An antibody Fv against a frog pyrin domain-containing protein

The starting design was an antibody Fv that sat with both chains against a largely helical surface of a pyrin domain-containing protein from Anura, the frogs and toads. All structures and binding outcomes described here were predicted, and none was measured.

The target sequence, possibly a single domain of the protein: MGKTVQDVMVRALMNLGKTSFKSFKNKLNDWEFKEGYSQIPYRKLEEADEEDVAKFIINYYKESYGIEVTLGILEAIDERQAAENLRTALKTGKNQNILQEYSQL

The starting design: VH: QVQLVQSGAEVKKPGASVKVSCKASGYTFTNYYFSWVRQAPGQGLEWMGVIYIYGSARYAQKLQGRVTMTTDTSTSTAYMELRSLRSDDTAVYYCARTIHFAMDVWGQGTTVTVSS VL: DIQMTQSPSSLSASVGDRVTITCRASEDVYKILSWYQQKPGKAPKLLIYAANSLQTGVPSRFSGSGSGTDFTLTISSLQPEDFATYYCQQSFDPPTFGQGTKLEIK

A model of the two together, with the target as the first chain:
Amino acid sequence: MGKTVQDVMVRALMNLGKTSFKSFKNKLNDWEFKEGYSQIPYRKLEEADEEDVAKFIINYYKESYGIEVTLGILEAIDERQAAENLRTALKTGKNQNILQEYSQL
Amino acid sequence: QVQLVQSGAEVKKPGASVKVSCKASGYTFTNYYFSWVRQAPGQGLEWMGVIYIYGSARYAQKLQGRVTMTTDTSTSTAYMELRSLRSDDTAVYYCARTIHFAMDVWGQGTTVTVSS
Amino acid sequence: DIQMTQSPSSLSASVGDRVTITCRASEDVYKILSWYQQKPGKAPKLLIYAANSLQTGVPSRFSGSGSGTDFTLTISSLQPEDFATYYCQQSFDPPTFGQGTKLEIK
């Protein structure tokens, strides 16, 4: 079954513990975004769960930049294994989507 | 003014170790990572590894087991130690301040020559 | 590891020319790619990060484009000080540099 970038991201955030997820949201609020992108308002993040945060990241930053932001924050909060797991899941999800496309000839 | 100042040139024999220092100034040291990159004479750039803020490091596979990267926050200094030196380790070694997957400020480079 | 292949390996161009250098990744690196300039005897200098974002202090004649596996650095009007070697680097996993492109000014 193919997975979206948003699906993969939700799972990555849910695998963080409560303390690390809070750190993730705080770092996201402090993040220096490249020109042309806005910060997610803190009041949206304050009560957001993992599914909400992933949706905000994709909506504000799109898939490619959203992945960069997510990986960067995971490394910045010392969740290096979570960043590696996200990279692996992204590669796996892409392969499954490619195989699904071929099977629908 | 953001600066990275590296230790001086080194001449070593095969089998020895070298430890290069990189002193940072002009910014908050703990907000950035440090990458190390080397360049053999006449060759391109080779990524060696990165030291993250809280002491974990990630190394290029070919150097795994021979390299150690550390920081000392009290002196705002990053270190790279390469052990069991070989002649093909002769290179200029750069430290670079890293944020958001980019190396935005570089040290001046440290020439390490490994010769018998 | 993700292989980065630059084209061309070297080129000569005249002042005022538009120059393009390409970089191809062996697998998807999204937009996690940077471009560096290195002059002889000097440390590299960051030009472009996140595929298309211009680093502070870099002249606007430099631009980057691309996503996924194919990336381009463009110099819109070549200047004499642009003689250098240019490197791309992906930082998706694990970071790797292209082999470099030497740009000579005619």

Numbering runs sequentially along each chain and follows no antibody scheme. Heavy-chain Phe101 lay against target Glu68, Leu71, Gly72 and Glu75, while heavy-chain His100 met a target loop at Trp31 and Glu32. Heavy-chain Tyr33, Tyr52 and Tyr54 lined the target stretch from Glu75 to Arg80. The light chain covered target Ser64, Ile67 and Glu68, and also reached target Lys34, Arg87, Lys91 and Lys94. Each variant was made from, and compared with, the best design so far, called the parent.

The first variant carried heavy-chain Y52E, replacing a CDR-H2 tyrosine that rested against target Glu75 and Arg80. Should it be adopted, the prediction ran, the target would be held far more weakly. No reliable placement of the binder emerged. Losing the ring while bringing a carboxylate near target Glu75 was a plausible cause, and the starting design remained the parent.

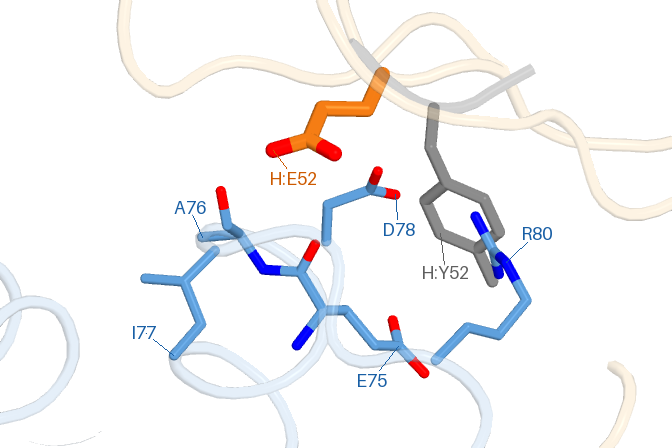
Heavy-chain Y52E near target Glu75, Asp78 and Arg80, with the old side chain gray, the new one orange and target residues blue. Throughout, dashed lines are the polar contacts of just the one model drawn; the description keeps to bonds found in a majority of the models.

Heavy-chain I99K changed a CDR-H3 isoleucine that had no consistent contact with the target. The predicted consequence was strengthened binding. The lysine formed a salt bridge with target Glu32, probably by supplying the reach and charge that isoleucine lacked. Although light-chain Asp93 stopped packing against target Arg87, this variant became the parent.

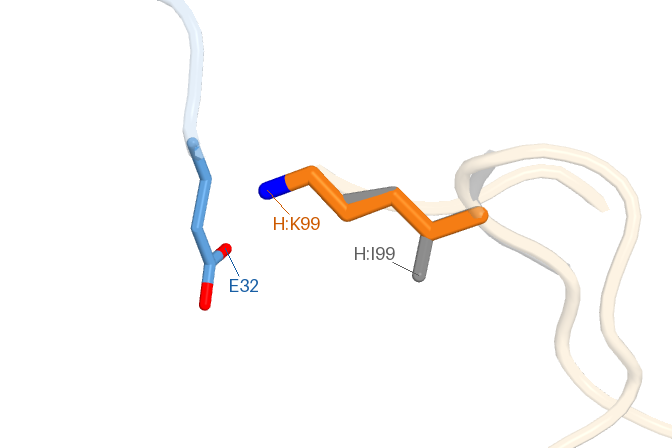
Heavy-chain I99K with target Glu32.

Light-chain N52D put an acid in place of the CDR-L2 asparagine that hydrogen-bonded to target Lys34. With this mutation, the modelled hold on the target loosened, and it was dropped. The aspartate did form a salt bridge with that lysine, so the contacts alone did not explain the loss. Perhaps the pairing failed to repay the cost of stripping water from a charged group.

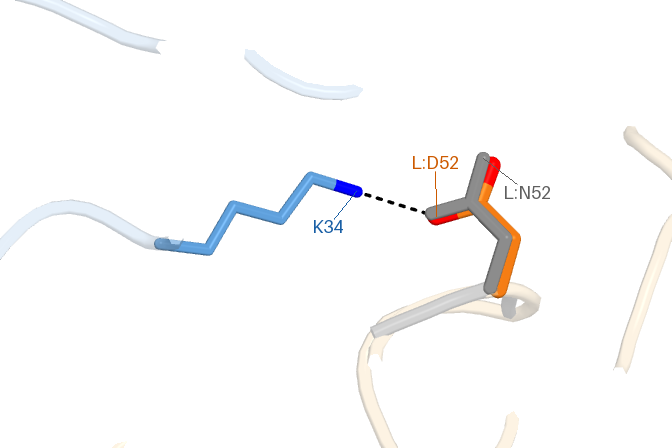
Light-chain N52D with target Lys34.

Heavy-chain Y33H replaced the CDR-H1 tyrosine that hydrogen-bonded to the backbone of target Ala76. The bottom line was poorer predicted binding, so the tyrosine stayed. Histidine only grazed target Glu75 and Ala76, and was probably too short to make the same bond. Light-chain Asp93 regained its packing against target Arg87, apparently without making up the difference.

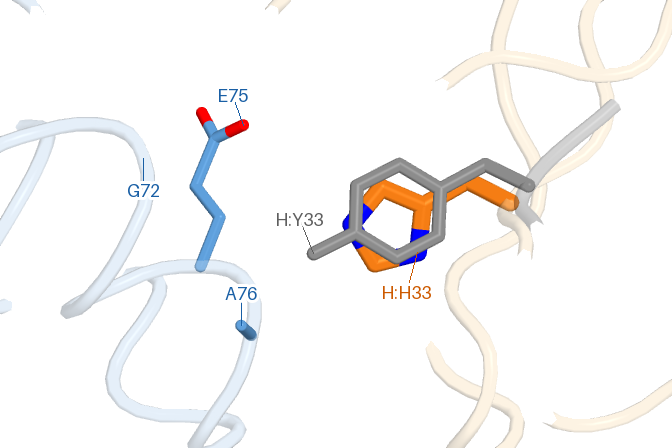
Heavy-chain Y33H with target Gly72, Glu75 and Ala76.

The next variant combined heavy-chain I53A/light-chain K31I. The CDR-H2 isoleucine made no lasting contact, while the CDR-L1 lysine touched target Ser64 and lay near the similarly charged target Lys34. The pair probably left the binder binding more tightly, by the prediction, and both mutations were carried forward. Heavy-chain Ala53 found no steady partner either, but light-chain Ile31 packed against target Ser64 and Tyr65, while light-chain Ser67 lost a hydrogen bond to target Ser64. Less repulsion and more nonpolar contact could account for the gain, though this variant alone could not apportion the credit.

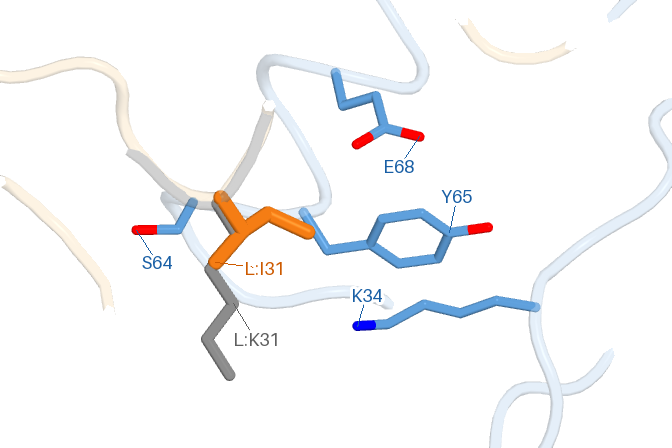
Light-chain K31I with target Lys34, Ser64, Tyr65 and Glu68.

Light-chain I32M/N52K altered the CDR-L1 isoleucine lying against target Glu68 and the asparagine bonded to target Lys34. Were both adopted, the target would be expected to be held about as tightly. Methionine kept the contact with target Glu68 and extended to Leu71. The new lysine made no regular contact, and light-chain Ala50 lost its backbone hydrogen bond to target Lys34. A gain may have cancelled a loss, or neither mattered much. The parent stood.

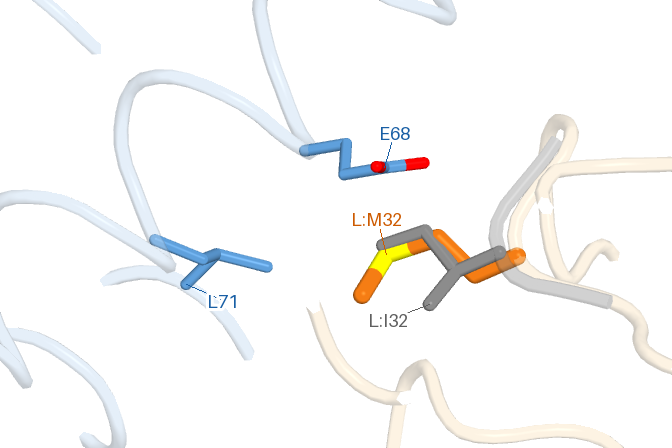
Light-chain I32M with target Glu68 and Leu71.

Light-chain I32V trimmed one carbon from that same isoleucine beside target Glu68. The computed consequence was greatly weakened binding, and isoleucine was kept. Valine made no sustained contact, the binder shifted on the target, and heavy-chain Tyr33 lost a hydrogen bond to the backbone of target Glu75. Since methionine had been tolerated in the double mutant, the position seemed to need a minimum reach.

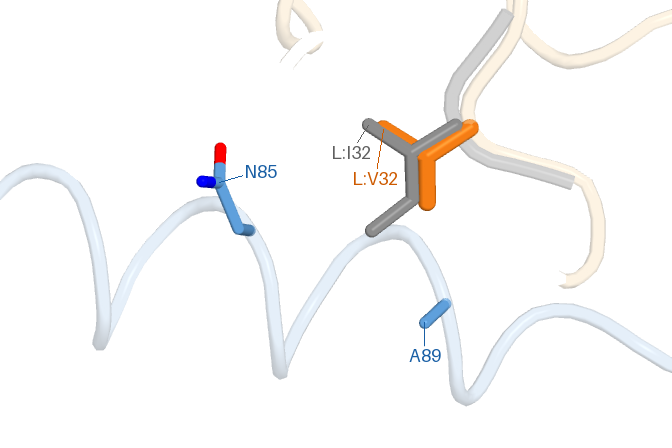
Light-chain I32V, with the old binder laid onto the new pose and target Asn85 and Ala89 drawn.

Heavy-chain Y54A removed a CDR-H2 ring that had touched target Asp78 in the starting design but had no stable contact in the parent. With alanine there, the predicted hold tightened, and this variant became the parent. The alanine packed against target Asp78, although the bond from heavy-chain Tyr33 to the backbone of target Glu75 was lost. A small side chain may have let the loop settle more comfortably against the target.

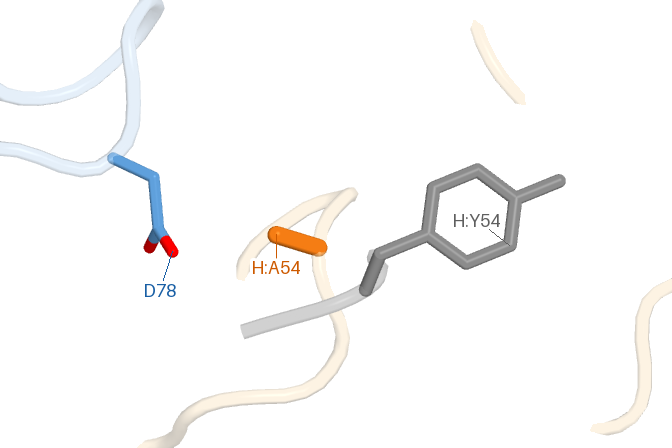
Heavy-chain Y54A with target Asp78.

Light-chain I31K restored the original lysine where isoleucine lay against target Ser64 and Tyr65. The bottom line in the modelling was much poorer binding, so isoleucine stayed. Lysine still touched target Ser64 but no longer Tyr65. This reversion isolated the position, suggesting that light-chain K31I had contributed to the earlier paired gain, while the value of heavy-chain I53A remained unknown.

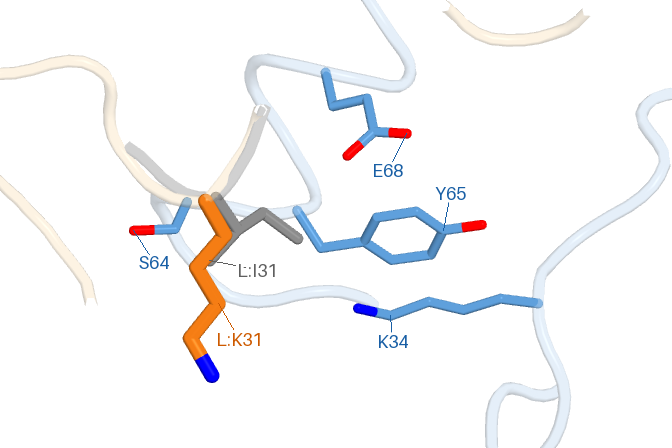
Light-chain I31K with target Lys34, Ser64, Tyr65 and Glu68.

Heavy-chain H100G removed the CDR-H3 histidine that leaned on target Trp31 and Glu32 and hydrogen-bonded to the latter's backbone. As modelled, this probably left the binder binding far less tightly, and it was not kept. Glycine retained none of those contacts and may also have made the loop floppier. Light-chain Glu27 gained a salt bridge to target Lys91, and light-chain Phe92 packed against that lysine, but these apparently could not compensate.

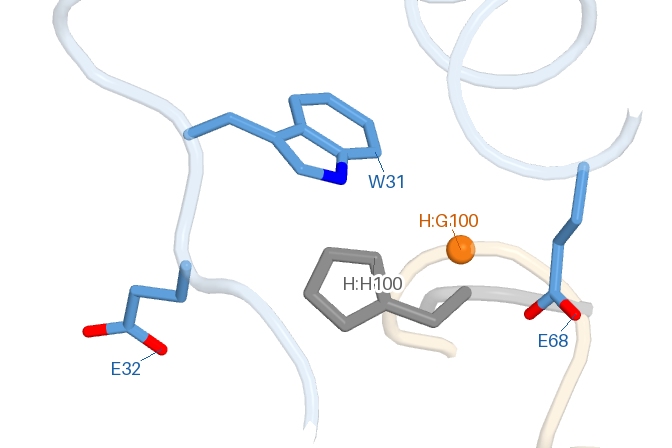
Heavy-chain H100G with target Trp31, Glu32 and Glu68.

Heavy-chain F101Y added a hydroxyl to the CDR-H3 ring seated on target Glu68, Leu71, Gly72 and Glu75. If it were adopted, the target was predicted to be held about equally tightly. Tyrosine kept that packing and hydrogen-bonded to target Glu75 and the backbone of Leu71 and Gly72. Light-chain Tyr30 and Ile31 also picked up target Lys94 and Glu68, respectively. The new bonds may merely have replaced bonds to water, and the parent kept phenylalanine.

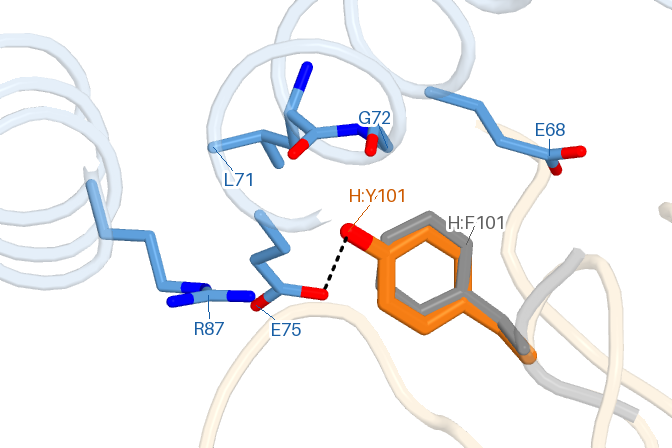
Heavy-chain F101Y with target Glu68, Leu71, Gly72, Glu75 and Arg87.

Heavy-chain F101K/light-chain D28W replaced that same ring along with the CDR-L1 aspartate that touched and salt-bridged target Lys94. The expected consequence was severely weakened binding, and the pair was discarded. The complex could not be modelled with confidence, leaving no new contacts to read. Losing the aromatic packing, the salt bridge or both could have been responsible.

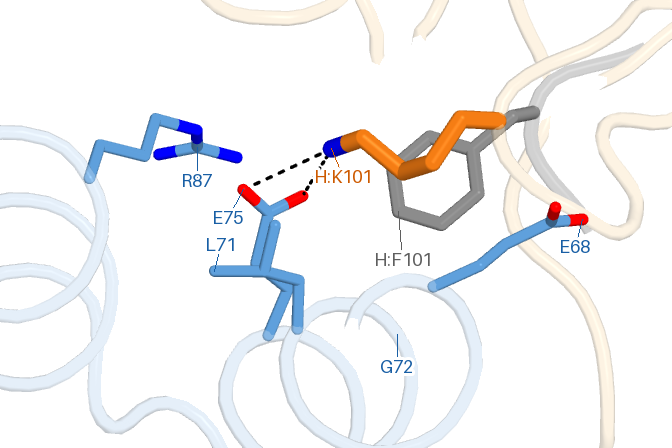
Heavy-chain F101K with target Glu68, Leu71, Gly72, Glu75 and Arg87.

Light-chain I31V shortened the isoleucine resting on target Ser64 and Tyr65. With valine, the computed hold was essentially unchanged, and the parent stood. Both contacts survived, heavy-chain Tyr33 regained its bond to the backbone of target Glu75, and light-chain Ser53 met target Lys34. A branched nonpolar side chain of either size seemed sufficient here.

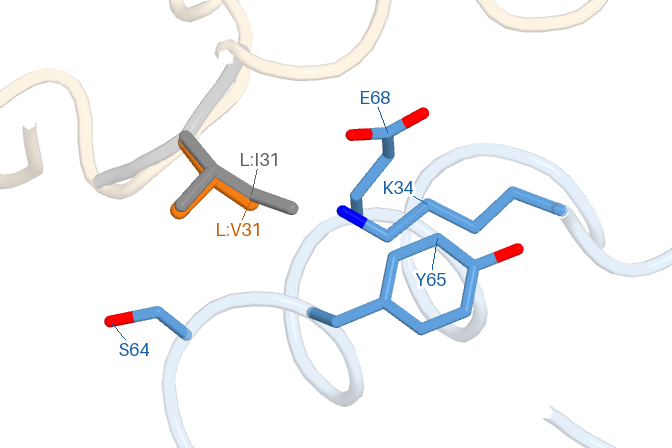
Light-chain I31V with target Lys34, Ser64, Tyr65 and Glu68.

Heavy-chain A57H enlarged a CDR-H2 alanine that just brushed target Arg80. The bottom line was predicted binding more or less unaffected, so alanine stayed. Histidine hydrogen-bonded to that arginine through its own backbone, which suggested that the larger side chain had little to offer.

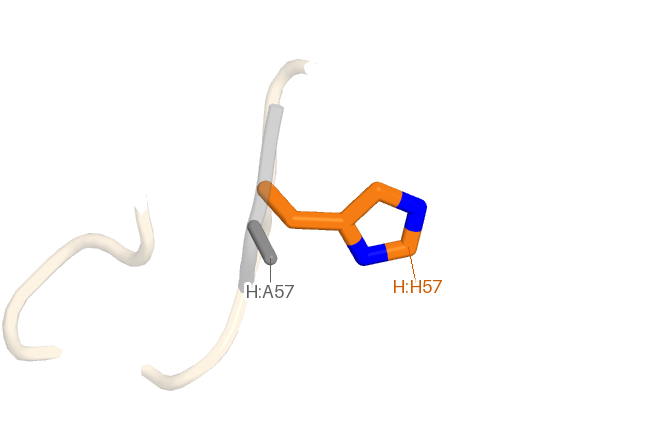
Heavy-chain A57H, with no target residue close enough to be drawn.

Light-chain F92Y changed the CDR-L3 phenylalanine that nestled against target Leu71, Arg87 and Leu90 and bonded to the arginine through its backbone. By the prediction, it probably left the binder binding about as tightly. Tyrosine kept those contacts except the one with target Leu90, which light-chain Tyr30 took up. The salt bridge to target Lys91 passed from light-chain Asp93 to light-chain Glu27. This looked like an even exchange, and the parent was retained.

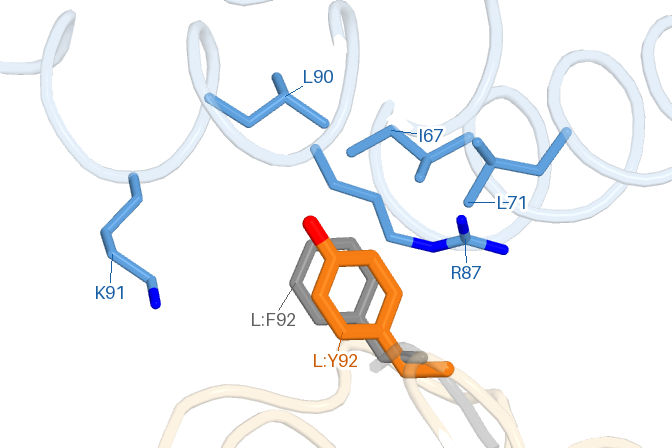
Light-chain F92Y with target Ile67, Leu71, Arg87, Leu90 and Lys91.

The best design overall carried heavy-chain I53A/Y54A/I99K and light-chain K31I. It was predicted to bind far better than the starting design, with a confidently modelled interface.

Its sequence: VH: QVQLVQSGAEVKKPGASVKVSCKASGYTFTNYYFSWVRQAPGQGLEWMGVIYAAGSARYAQKLQGRVTMTTDTSTSTAYMELRSLRSDDTAVYYCARTKHFAMDVWGQGTTVTVSS VL: DIQMTQSPSSLSASVGDRVTITCRASEDVYIILSWYQQKPGKAPKLLIYAANSLQTGVPSRFSGSGSGTDFTLTISSLQPEDFATYYCQQSFDPPTFGQGTKLEIK

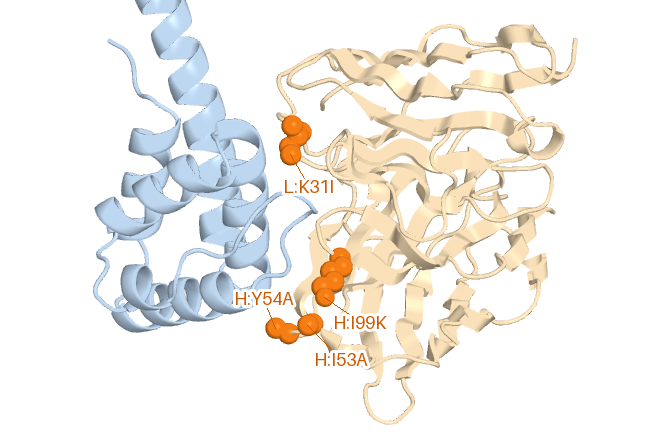
The whole final complex, with the target pale blue, the binder pale orange and side chains that differ from the start as orange spheres.

Taken together, the predictions favored a heavy-chain CDR-H3 with Lys99 paired to target Glu32, His100 against target Trp31 and Glu32, and either phenylalanine or tyrosine at 101 on the helix around target Leu71. Elsewhere in the heavy chain they favored tyrosines at 33 and 52 and a small residue at 54. In the light chain they favored isoleucine or valine at 31 against target Tyr65, at least the reach of isoleucine at 32, neutral asparagine at 52 beside target Lys34, and either phenylalanine or tyrosine at 92.

The changes to avoid, on these predictions, were an acid at position 52 of either chain, lysine at light-chain 31, and shrinking light-chain Ile32 or heavy-chain Tyr33 or His100. Giving up heavy-chain Phe101 and light-chain Asp28 together was also disfavored. An added salt bridge or hydrogen bond did not by itself guarantee better predicted binding, whereas the largest predicted losses all followed the replacement of a side chain already packed against the target.